Designing a nanobody against dimethylamine methyltransferase

The target was dimethylamine methyltransferase from Thermodesulfobacteriota, possibly a single domain of it: MTHSDAGNYKAKHPSDIKINENIAKAVEKKSIDGMITCADAEIIADALRVTMRDVGLAVDMMEIRISKCQLGLFGYSPEKMIVKPADGVSEVLEKSIREALLNGRLPCTAAWNIATQFGIPKMEVSAACEALKIKVKPCQLGAF

The starting nanobody, numbered sequentially along its chain, was: EVQLVESGGGLVQAGGSLRLSCVASGIIDDDDLMAWYRQPPGNERDWVATIMDSFINYADSVKGRFTVSRDNAKNTLYLQMNSLEPEDTATYYCWDLDDLIWGQGTLVTVSS

Structure prediction before any mutation:
């Protein structure tokens, strides 16, 4: 889900959802020019003992954009396509990716778990997905 | 630029108390999210406590025994540790969200 206009963010959410004030305070301290990085969002989630989804909801309701996706999929403007397809994908890695697909797509959470399981950078999992022509969805923060 | 320096660790017998200090080289205030973590020997770093404004939260294993606080005038975060158990043996680290920095750690050893 992409943000199309800061003035319309409330129309995107059910009217009964409230911003978590502790998350909002932490996001305000880490945001710069209306953006917060995926890594900072992760750090906030860990430090406050809330979920990435909780942080993503608060960020969206605050009309703050997420940048520097840790899988390299968005948020590097003006740079685009910063993750290149891997030169090769091991059979074991490909199997792990394909077994974790949901509706033909690899959830961001699964990509992170695979990176941890294999001891490789998150962007290396993204590079494998590019080589395999597998899309990553959904973002843990709700950005896509 | 900003540095965090932990102190107050040492050897203590089970049931004893220690107060850890974390001095920041920069200004801290109530809105700063700060936390204590600990790393038991041979294990990964575990979360202990978080403080930001009126929000204070503790790991279940330390609730009722540990108290986090801070003195902004001294740029210092504290961890008061009471009723210490051998399982509390670890290197304790101070952490700050704004600058994403860790201190060097202070070793706490609790003997039975």
């Amino acid at each position: 889900m992409t943000h199309s206009d800061a003035g319309n963010y409330k129309a995107k959410h059910p009217s009964d959802i409230k911003i978590n004030e502790n998350i909002a305070k932490a996001v305000e301290k880490k945001s710069i020019d209306g953006m917060i990085t995926c890594a900072d969002a992760e750090i906030i989630a860990d430090a406050l003992r809330v979920t990435m989804r909780d942080v993503g909801l608060a960020v969206d309701m605050m009309e703050i954009r997420i940048s520097k996706c840790q899988l390299g999929l968005f948020g590097y403007s003006p740079e685009k396509m910063i993750v290149k397809p891997a030169d090769g994908v091991s059979e074991v890695l490909e199997k792990s990716i394909r077994e974790a697909l949901l509706n033909g797509r690899l959830p961001c959470t699964a990509a992170w778990n695979i990176a941890t399981q294999f001891g490789i950078p998150k962007m290396e999992v993204s590079a494998a997905c590019e080589a395999l022509k597998i899309k990553v969805k959904p973002c843990q923060l709700g950005a896509f | 630029e900003v540095q965090l320096v932990e102190s107050g660790g040492g050897l203590v017998q089970a049931g004893g108390s220690l107060r850890l200090s974390c001095v920041a080289s920069g200004i801290i205030d109530d809105d700063d999210l700060m936390a204590w973590y600990r790393q038991p020997p041979g294990n990964e770093r575990d979360w202990v406590a978080t403080i930001m404004d009126s929000f204070i939260n503790y790991a279940d294993s330390v609730k009722g025994r540990f108290t986090v606080s801070r003195d902004n005038a001294k740029n210092t975060l504290y961890l008061q540790m009471n009723s210490l158990e051998p399982e509390d043996t670890a290197t304790y680290y101070c952490w700050d969200l704004d600058d994403l920095i860790w201190g060097q750690g202070t070793l706490v050893t609790v003997s039975s």

All structures, and every verdict on whether binding rose, fell or held steady, came from computation rather than measurement.

The first design carried Asp98Val in the binder's CDR3, and its predicted affinity was about unchanged. The starting nanobody could not be placed on the target with confidence, so there were no old contacts to compare. Val98 lay against target Lys29 and made a backbone hydrogen bond to target Lys30, but this brought no clear advantage. The starting sequence remained the reference, the best design so far.

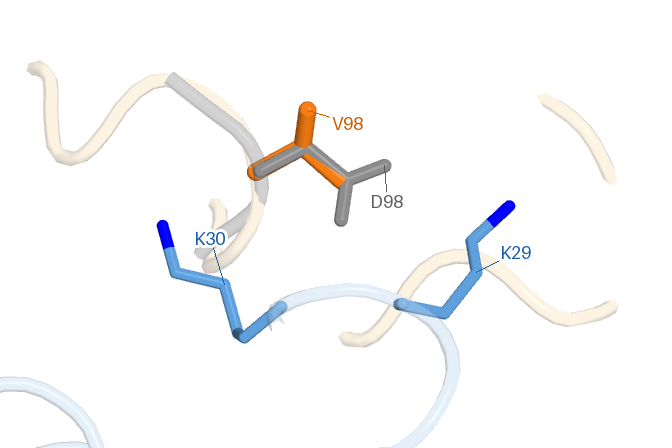
Asp98Val beside target Lys29 and Lys30, with the old side chain in gray, the new one in orange and target residues in blue. Here and below, any dashes link polar atoms that lie close in one sampled model; a bond that most other predictions lack is treated as absent in the text.

Asn57Leu, in CDR2, was superior by the score. The nanobody now had a credible pose, with Leu57 resting on target Arg49, a loop residue. Arginine carries its charge at the end of a hydrocarbon stem, which probably suited leucine better than the polar asparagine. This design became the reference.

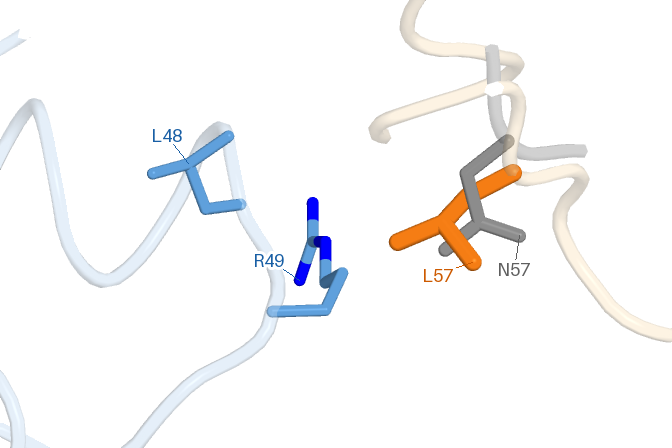
Asn57Leu with target Leu48 and Arg49.

With Met52Phe, also in CDR2, predicted affinity stayed about level. Methionine had packed against Asn22 and Lys25 on a target helix, and phenylalanine met the same residues. In this setting the ring apparently did the same job as the flexible chain, and Met52 was kept.

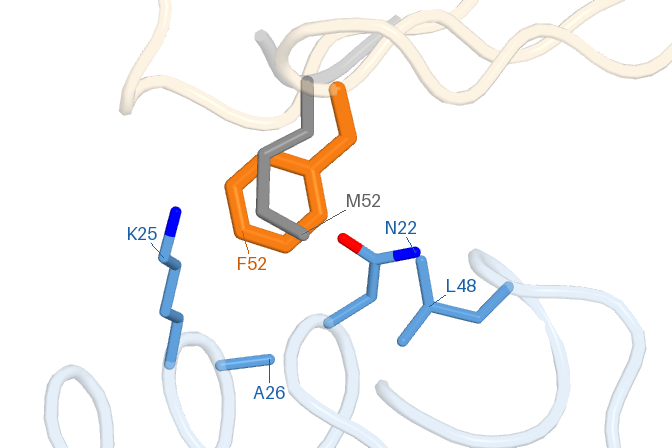
Met52Phe with target Asn22, Lys25, Ala26 and Leu48.

Next came Asp32Pro in CDR1, which was far inferior by the score. Asp32 had formed a salt bridge with target Lys29, whereas the proline design had no reliable pose. Proline removes both a charge and a backbone NH, and it restricts how a loop can bend, so the cause could have been loop shape as much as the missing bridge.

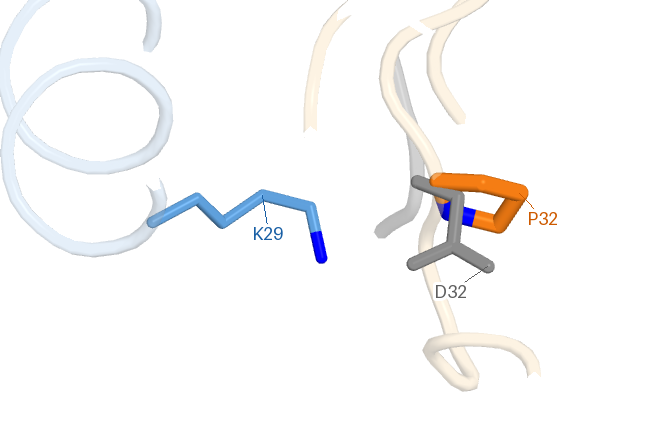
Asp32Pro laid onto the earlier design's pose, near target Lys29.

Combining Phe55Arg in CDR2 with Leu97Ser in CDR3 gave much lower predicted affinity. Phe55 had covered target Asn22 and Leu48, while Leu97 had packed against target Ala26 and Lys30 and hydrogen-bonded to Lys30 through the backbone. With both replaced, the nanobody could no longer be placed confidently. Two greasy side chains had become polar, one of them positive at a site rich in lysine, but the pair did not reveal which mattered more.

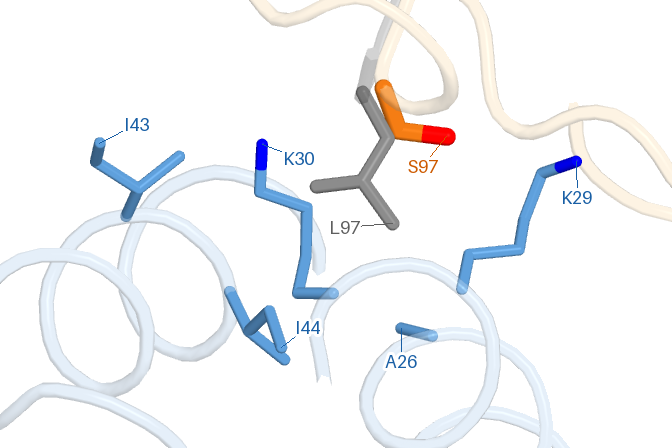
Leu97Ser laid onto the earlier design's pose, with target Ala26, Lys29, Lys30, Ile43 and Ile44.

Leu97Gln, on its own, was inferior by the score. Leucine's contacts with target Ala26 and Lys30 gave way to an uncertain pose. Glutamine is close to leucine in size and can offer the same backbone hydrogen bond, so the likely problem was a polar amide in a spot suited to hydrocarbon. Leu97 stayed.

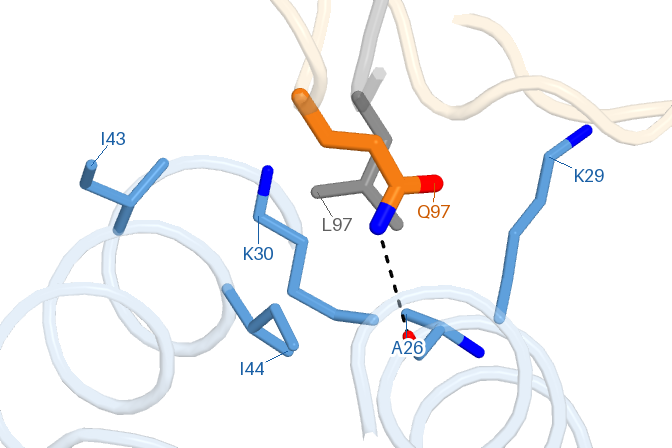
Leu97Gln with target Ala26, Lys29, Lys30, Ile43 and Ile44.

Predicted affinity was higher with Thr50Pro, at the start of CDR2. Thr50 had made a hydrogen bond to the backbone of target Ala47, yet Pro50 only grazed that residue. The contacts therefore did not explain the gain. Proline may have steadied a useful backbone shape, and the hydrogen bond was evidently dispensable. Pro50 joined Leu57 in the reference.

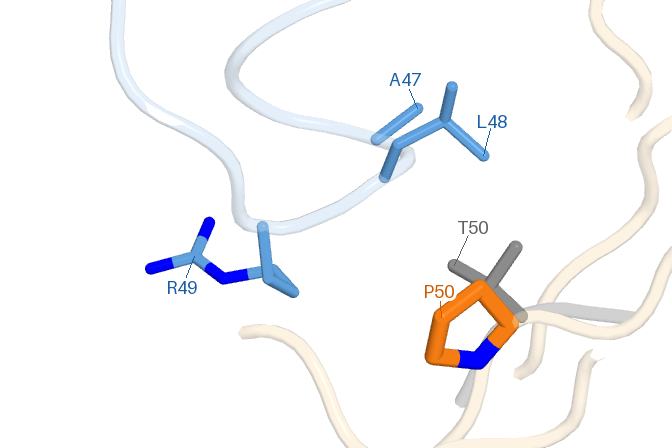
Thr50Pro with target Ala47, Leu48 and Arg49.

For Leu33Tyr in CDR1, predicted affinity was far lower. Leu33 had sat against target Leu48, a simple pairing of aliphatic side chains, and with tyrosine no dependable pose emerged. A longer, rigid ring tipped with a hydroxyl was presumably a poor match for that nonpolar spot.

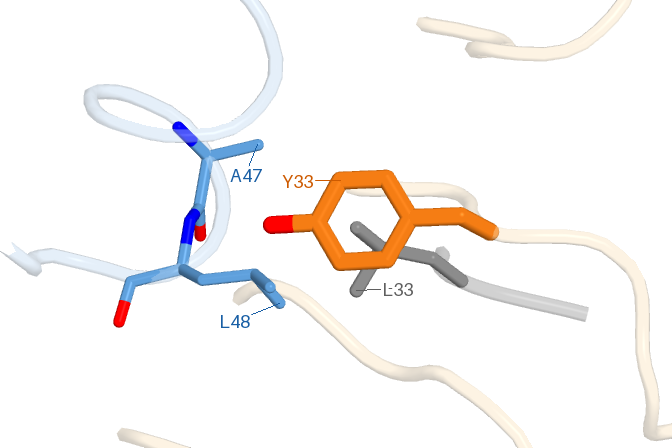
Leu33Tyr with target Ala47 and Leu48.

Met52Ser in CDR2 proved greatly inferior by the score. Methionine had reached target Asn22 and Lys25, but the serine design had no settled position on the target. Since phenylalanine had been tolerated earlier, the likely lesson was that this position needed nonpolar bulk, which a short, polar serine could not supply.

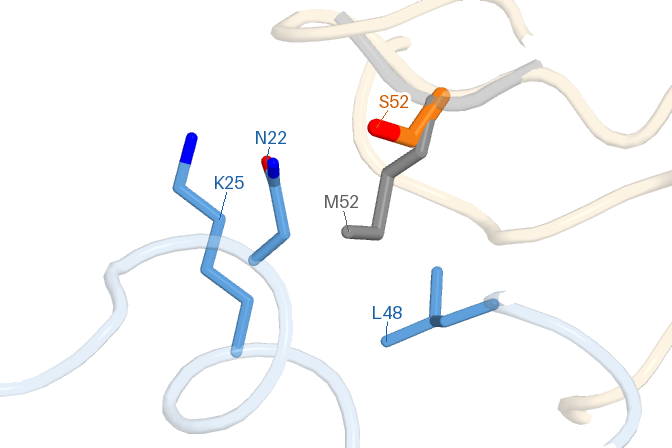
Met52Ser laid onto the earlier design's pose, with target Asn22, Lys25 and Leu48.

The following design paired Leu33His in CDR1 with Asp98Tyr in CDR3, and its predicted affinity was much lower. In the reference, Leu33 touched target Leu48, and Asp98 both leaned on target Lys29 and formed a salt bridge with it. The double mutant lacked a trustworthy pose. Histidine at 33 echoed the earlier trouble with a polar ring there, although Tyr98 could also have contributed.

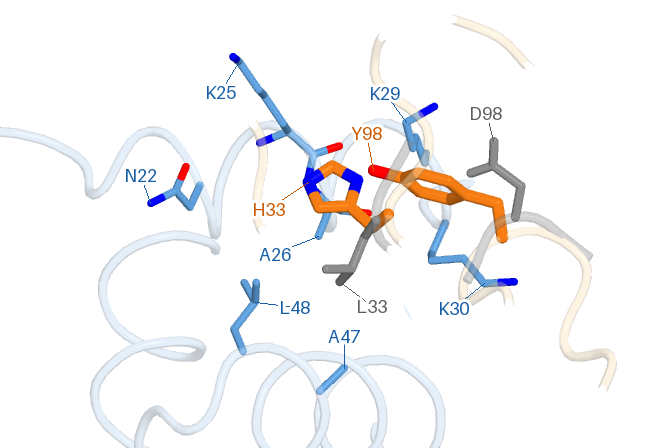
Leu33His and Asp98Tyr laid onto the earlier design's pose, with target Asn22, Lys25, Ala26, Lys29, Lys30, Ala47 and Leu48.

Asp98Leu in CDR3 came out superior by the score. Aspartate's packing and salt bridge with target Lys29 were replaced by a backbone hydrogen bond from Leu98 to target Lys30. An exposed salt bridge often yields little, because both partners must shed water, and leucine may have let the loop settle more favorably. Valine had made the same backbone bond without benefit in the starting sequence, so the exact side chain or its surroundings probably mattered too. Leu98 was carried forward with Pro50 and Leu57.

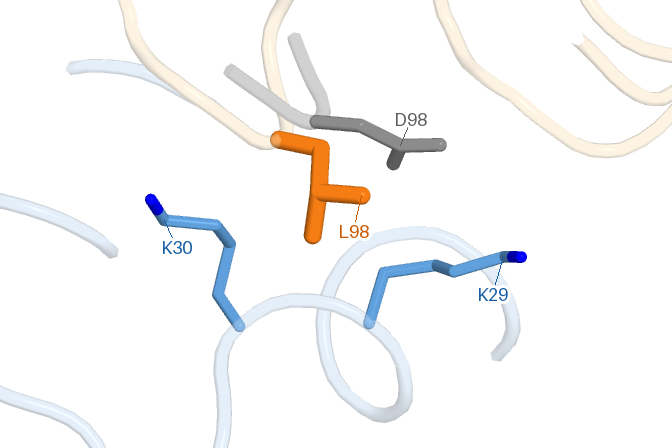
Asp98Leu with target Lys29 and Lys30.

Met52Phe in CDR2 together with Leu100Thr in CDR3 was far inferior to this new reference by the score. Phe52 still met target Asn22 and Lys25, but Thr100 hardly reached target Ile43, on which leucine had packed. Elsewhere, binder Leu97 lost contact with target Ile44, and binder Asp31 traded its salt bridge to target Lys29 for a backbone hydrogen bond. Thinner coverage of the two isoleucines was a plausible cause, though this design could not separate the mutations.

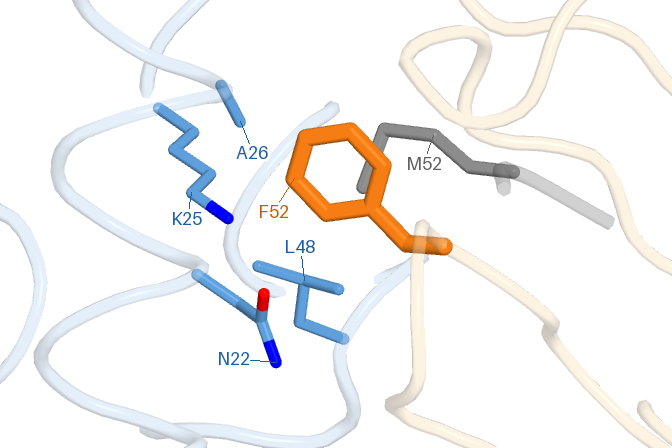
Met52Phe with target Asn22, Lys25, Ala26 and Leu48.

Ile28Asp in CDR1 gave far lower predicted affinity. Ile28 had made no lasting contact with the target, yet the aspartate design could not be positioned with confidence, so the effect seemed indirect. The mutation created a run of five aspartates, from binder positions 28 to 32, and the crowded charge or the loss of a hydrophobic side chain may have unsettled the loop.

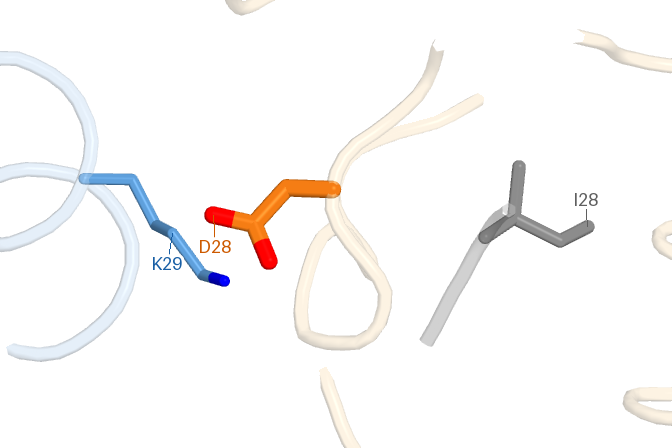
Ile28Asp laid onto the earlier design's pose, with target Lys29.

Met52Phe was then tried alone on the current reference, and it was markedly inferior by the score. Methionine had packed on target Asn22 and Lys25 as before, but this time phenylalanine left the pose in doubt. The same mutation had been neutral before Pro50 and Leu98 arrived, which suggested that the newer interface was less able to accommodate a rigid ring. It also meant that the loss in the earlier pair could not be pinned on Leu100Thr.

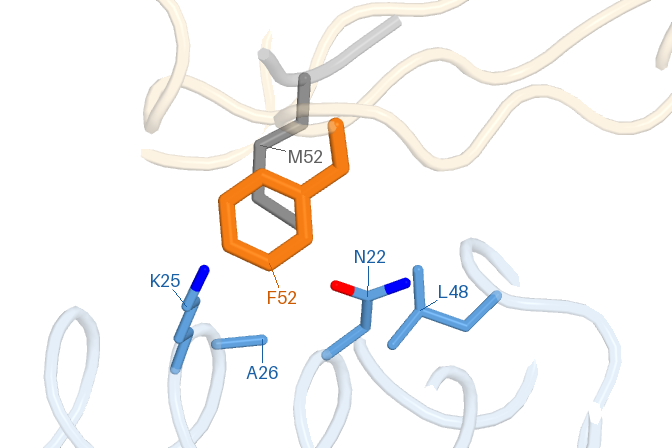
Met52Phe alongside target Asn22, Lys25, Ala26 and Leu48.

Ile28Asp combined with Asp29Ile, an exchange of neighbors in CDR1, had higher predicted affinity. Neither position held a steady target contact before or after. Instead, binder Met52 gained packing against target Lys29, binder Asp31 and Asp32 lost their salt bridges to that lysine, and Asp31 made a backbone hydrogen bond to it.

Because Ile28Asp alone had fared so poorly, Asp29Ile evidently rescued it, although Asp29Ile was never tried by itself. The exchange preserved the loop's net charge and kept an isoleucine, perhaps in a place that gave the loop a better shape. Both mutations entered the reference.

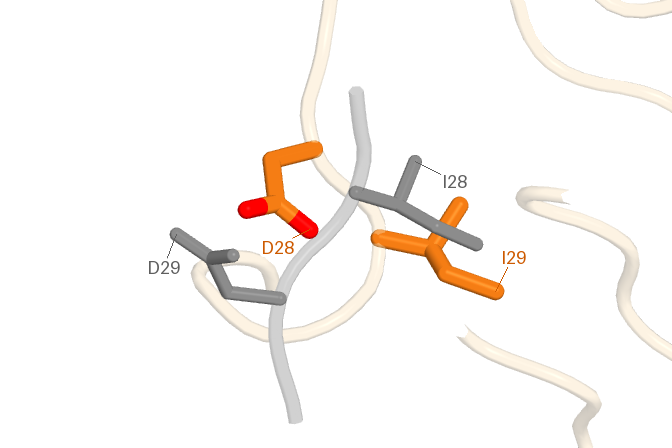
Ile28Asp and Asp29Ile, with the old binder laid onto the new pose and no target residue near enough to be drawn.

With Leu97Ala in CDR3, predicted affinity was far lower. Leu97 had spanned target Ala26, Lys30 and Ile44, with a backbone hydrogen bond to Lys30, whereas the alanine design had no convincing pose. Alanine is nonpolar but much too short to bridge those two target helices. Taken with the glutamine result, this suggested that the position needed both size and hydrophobicity.

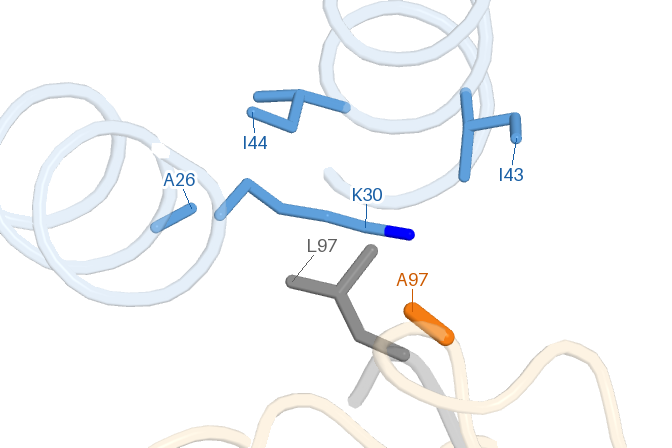
Leu97Ala with target Ala26, Lys30, Ile43 and Ile44.

A design with Asp53Tyr in CDR2 and Leu100Asn in CDR3 was much inferior by the score. Asp53 had formed a salt bridge with target Lys25, while Tyr53 packed against target Lys25 and Lys29 and hydrogen-bonded to the latter. Asn100 only brushed target Ile43, where leucine had packed. Binder Met52 also lost its contact with target Lys29, and binder Asp31 regained its salt bridge there. The tyrosine's new contacts apparently did not make up for the losses, but neither mutation could be blamed alone.

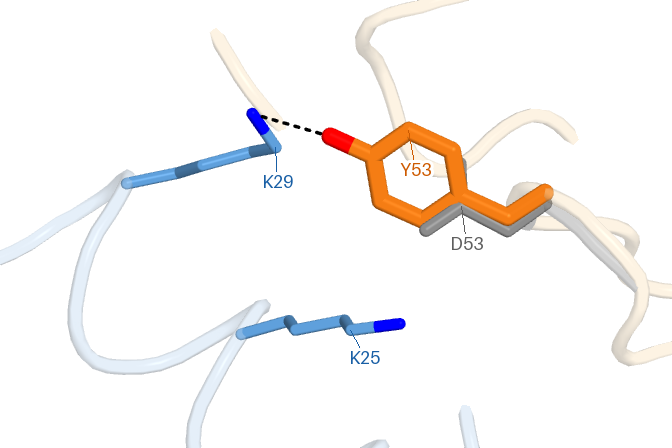
Asp53Tyr with target Lys25 and Lys29.

The best design overall carried Ile28Asp, Asp29Ile, Thr50Pro, Asn57Leu and Asp98Leu. It was far superior to the start by the score, although its predicted interface was only moderately confident.

Its sequence was: EVQLVESGGGLVQAGGSLRLSCVASGIDIDDDLMAWYRQPPGNERDWVAPIMDSFILYADSVKGRFTVSRDNAKNTLYLQMNSLEPEDTATYYCWDLLDLIWGQGTLVTVSS

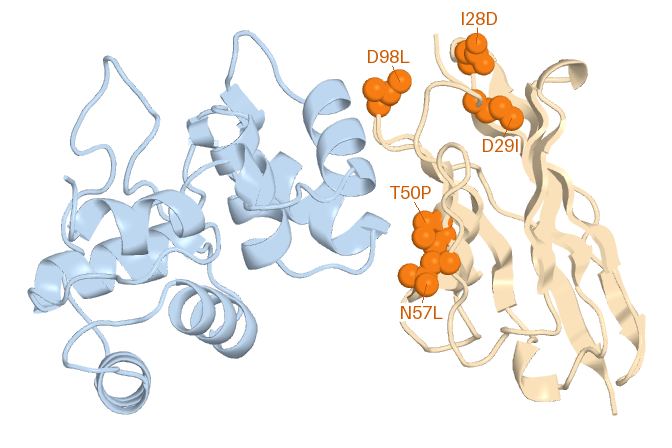
The whole final complex, with the target in pale blue, the binder in pale orange and side chains that differ from the start as orange spheres.

What the predictions favored against this target was mainly nonpolar packing across two helices and the adjoining Arg49. In CDR3, binder Leu97 reached target Ala26, Lys30 and Ile44, and neither a smaller nor a polar side chain could replace it. Binder Leu98 now lay on target Lys29, and both leucines made backbone hydrogen bonds to target Lys30. Binder Leu100 and Trp95 covered target Ile43, while binder Trp95 and Leu33 met target Ala47, with Leu33 also on target Leu48.

In CDR2, the preference was for a long, flexible Met52 against target Asn22, Lys25 and Lys29, and a leucine at 57 against target Arg49, which the binder's framework Trp47 also touched. Binder Phe55 packed on target Asn22 and Leu48, and binder Asp53 supplied the remaining salt bridge, to target Lys25. Those two and Leu100 were changed only in pairs, and the tryptophans not at all, so their individual importance stayed uncertain. Pro50 and the Asp28–Ile29 order were also favored, probably for the shapes they gave the loops.

The predictions argued against shrinking Leu97 or making it polar, and against polar rings at binder position 33, serine or, in the later designs, phenylalanine at 52, proline at 32, and an unbroken run of five aspartates in CDR1. Nor did they reward matching every target lysine with an acid. Salt bridges to target Lys29 disappeared as the designs improved, and that lysine ended up held by packing and a backbone hydrogen bond with binder Asp31.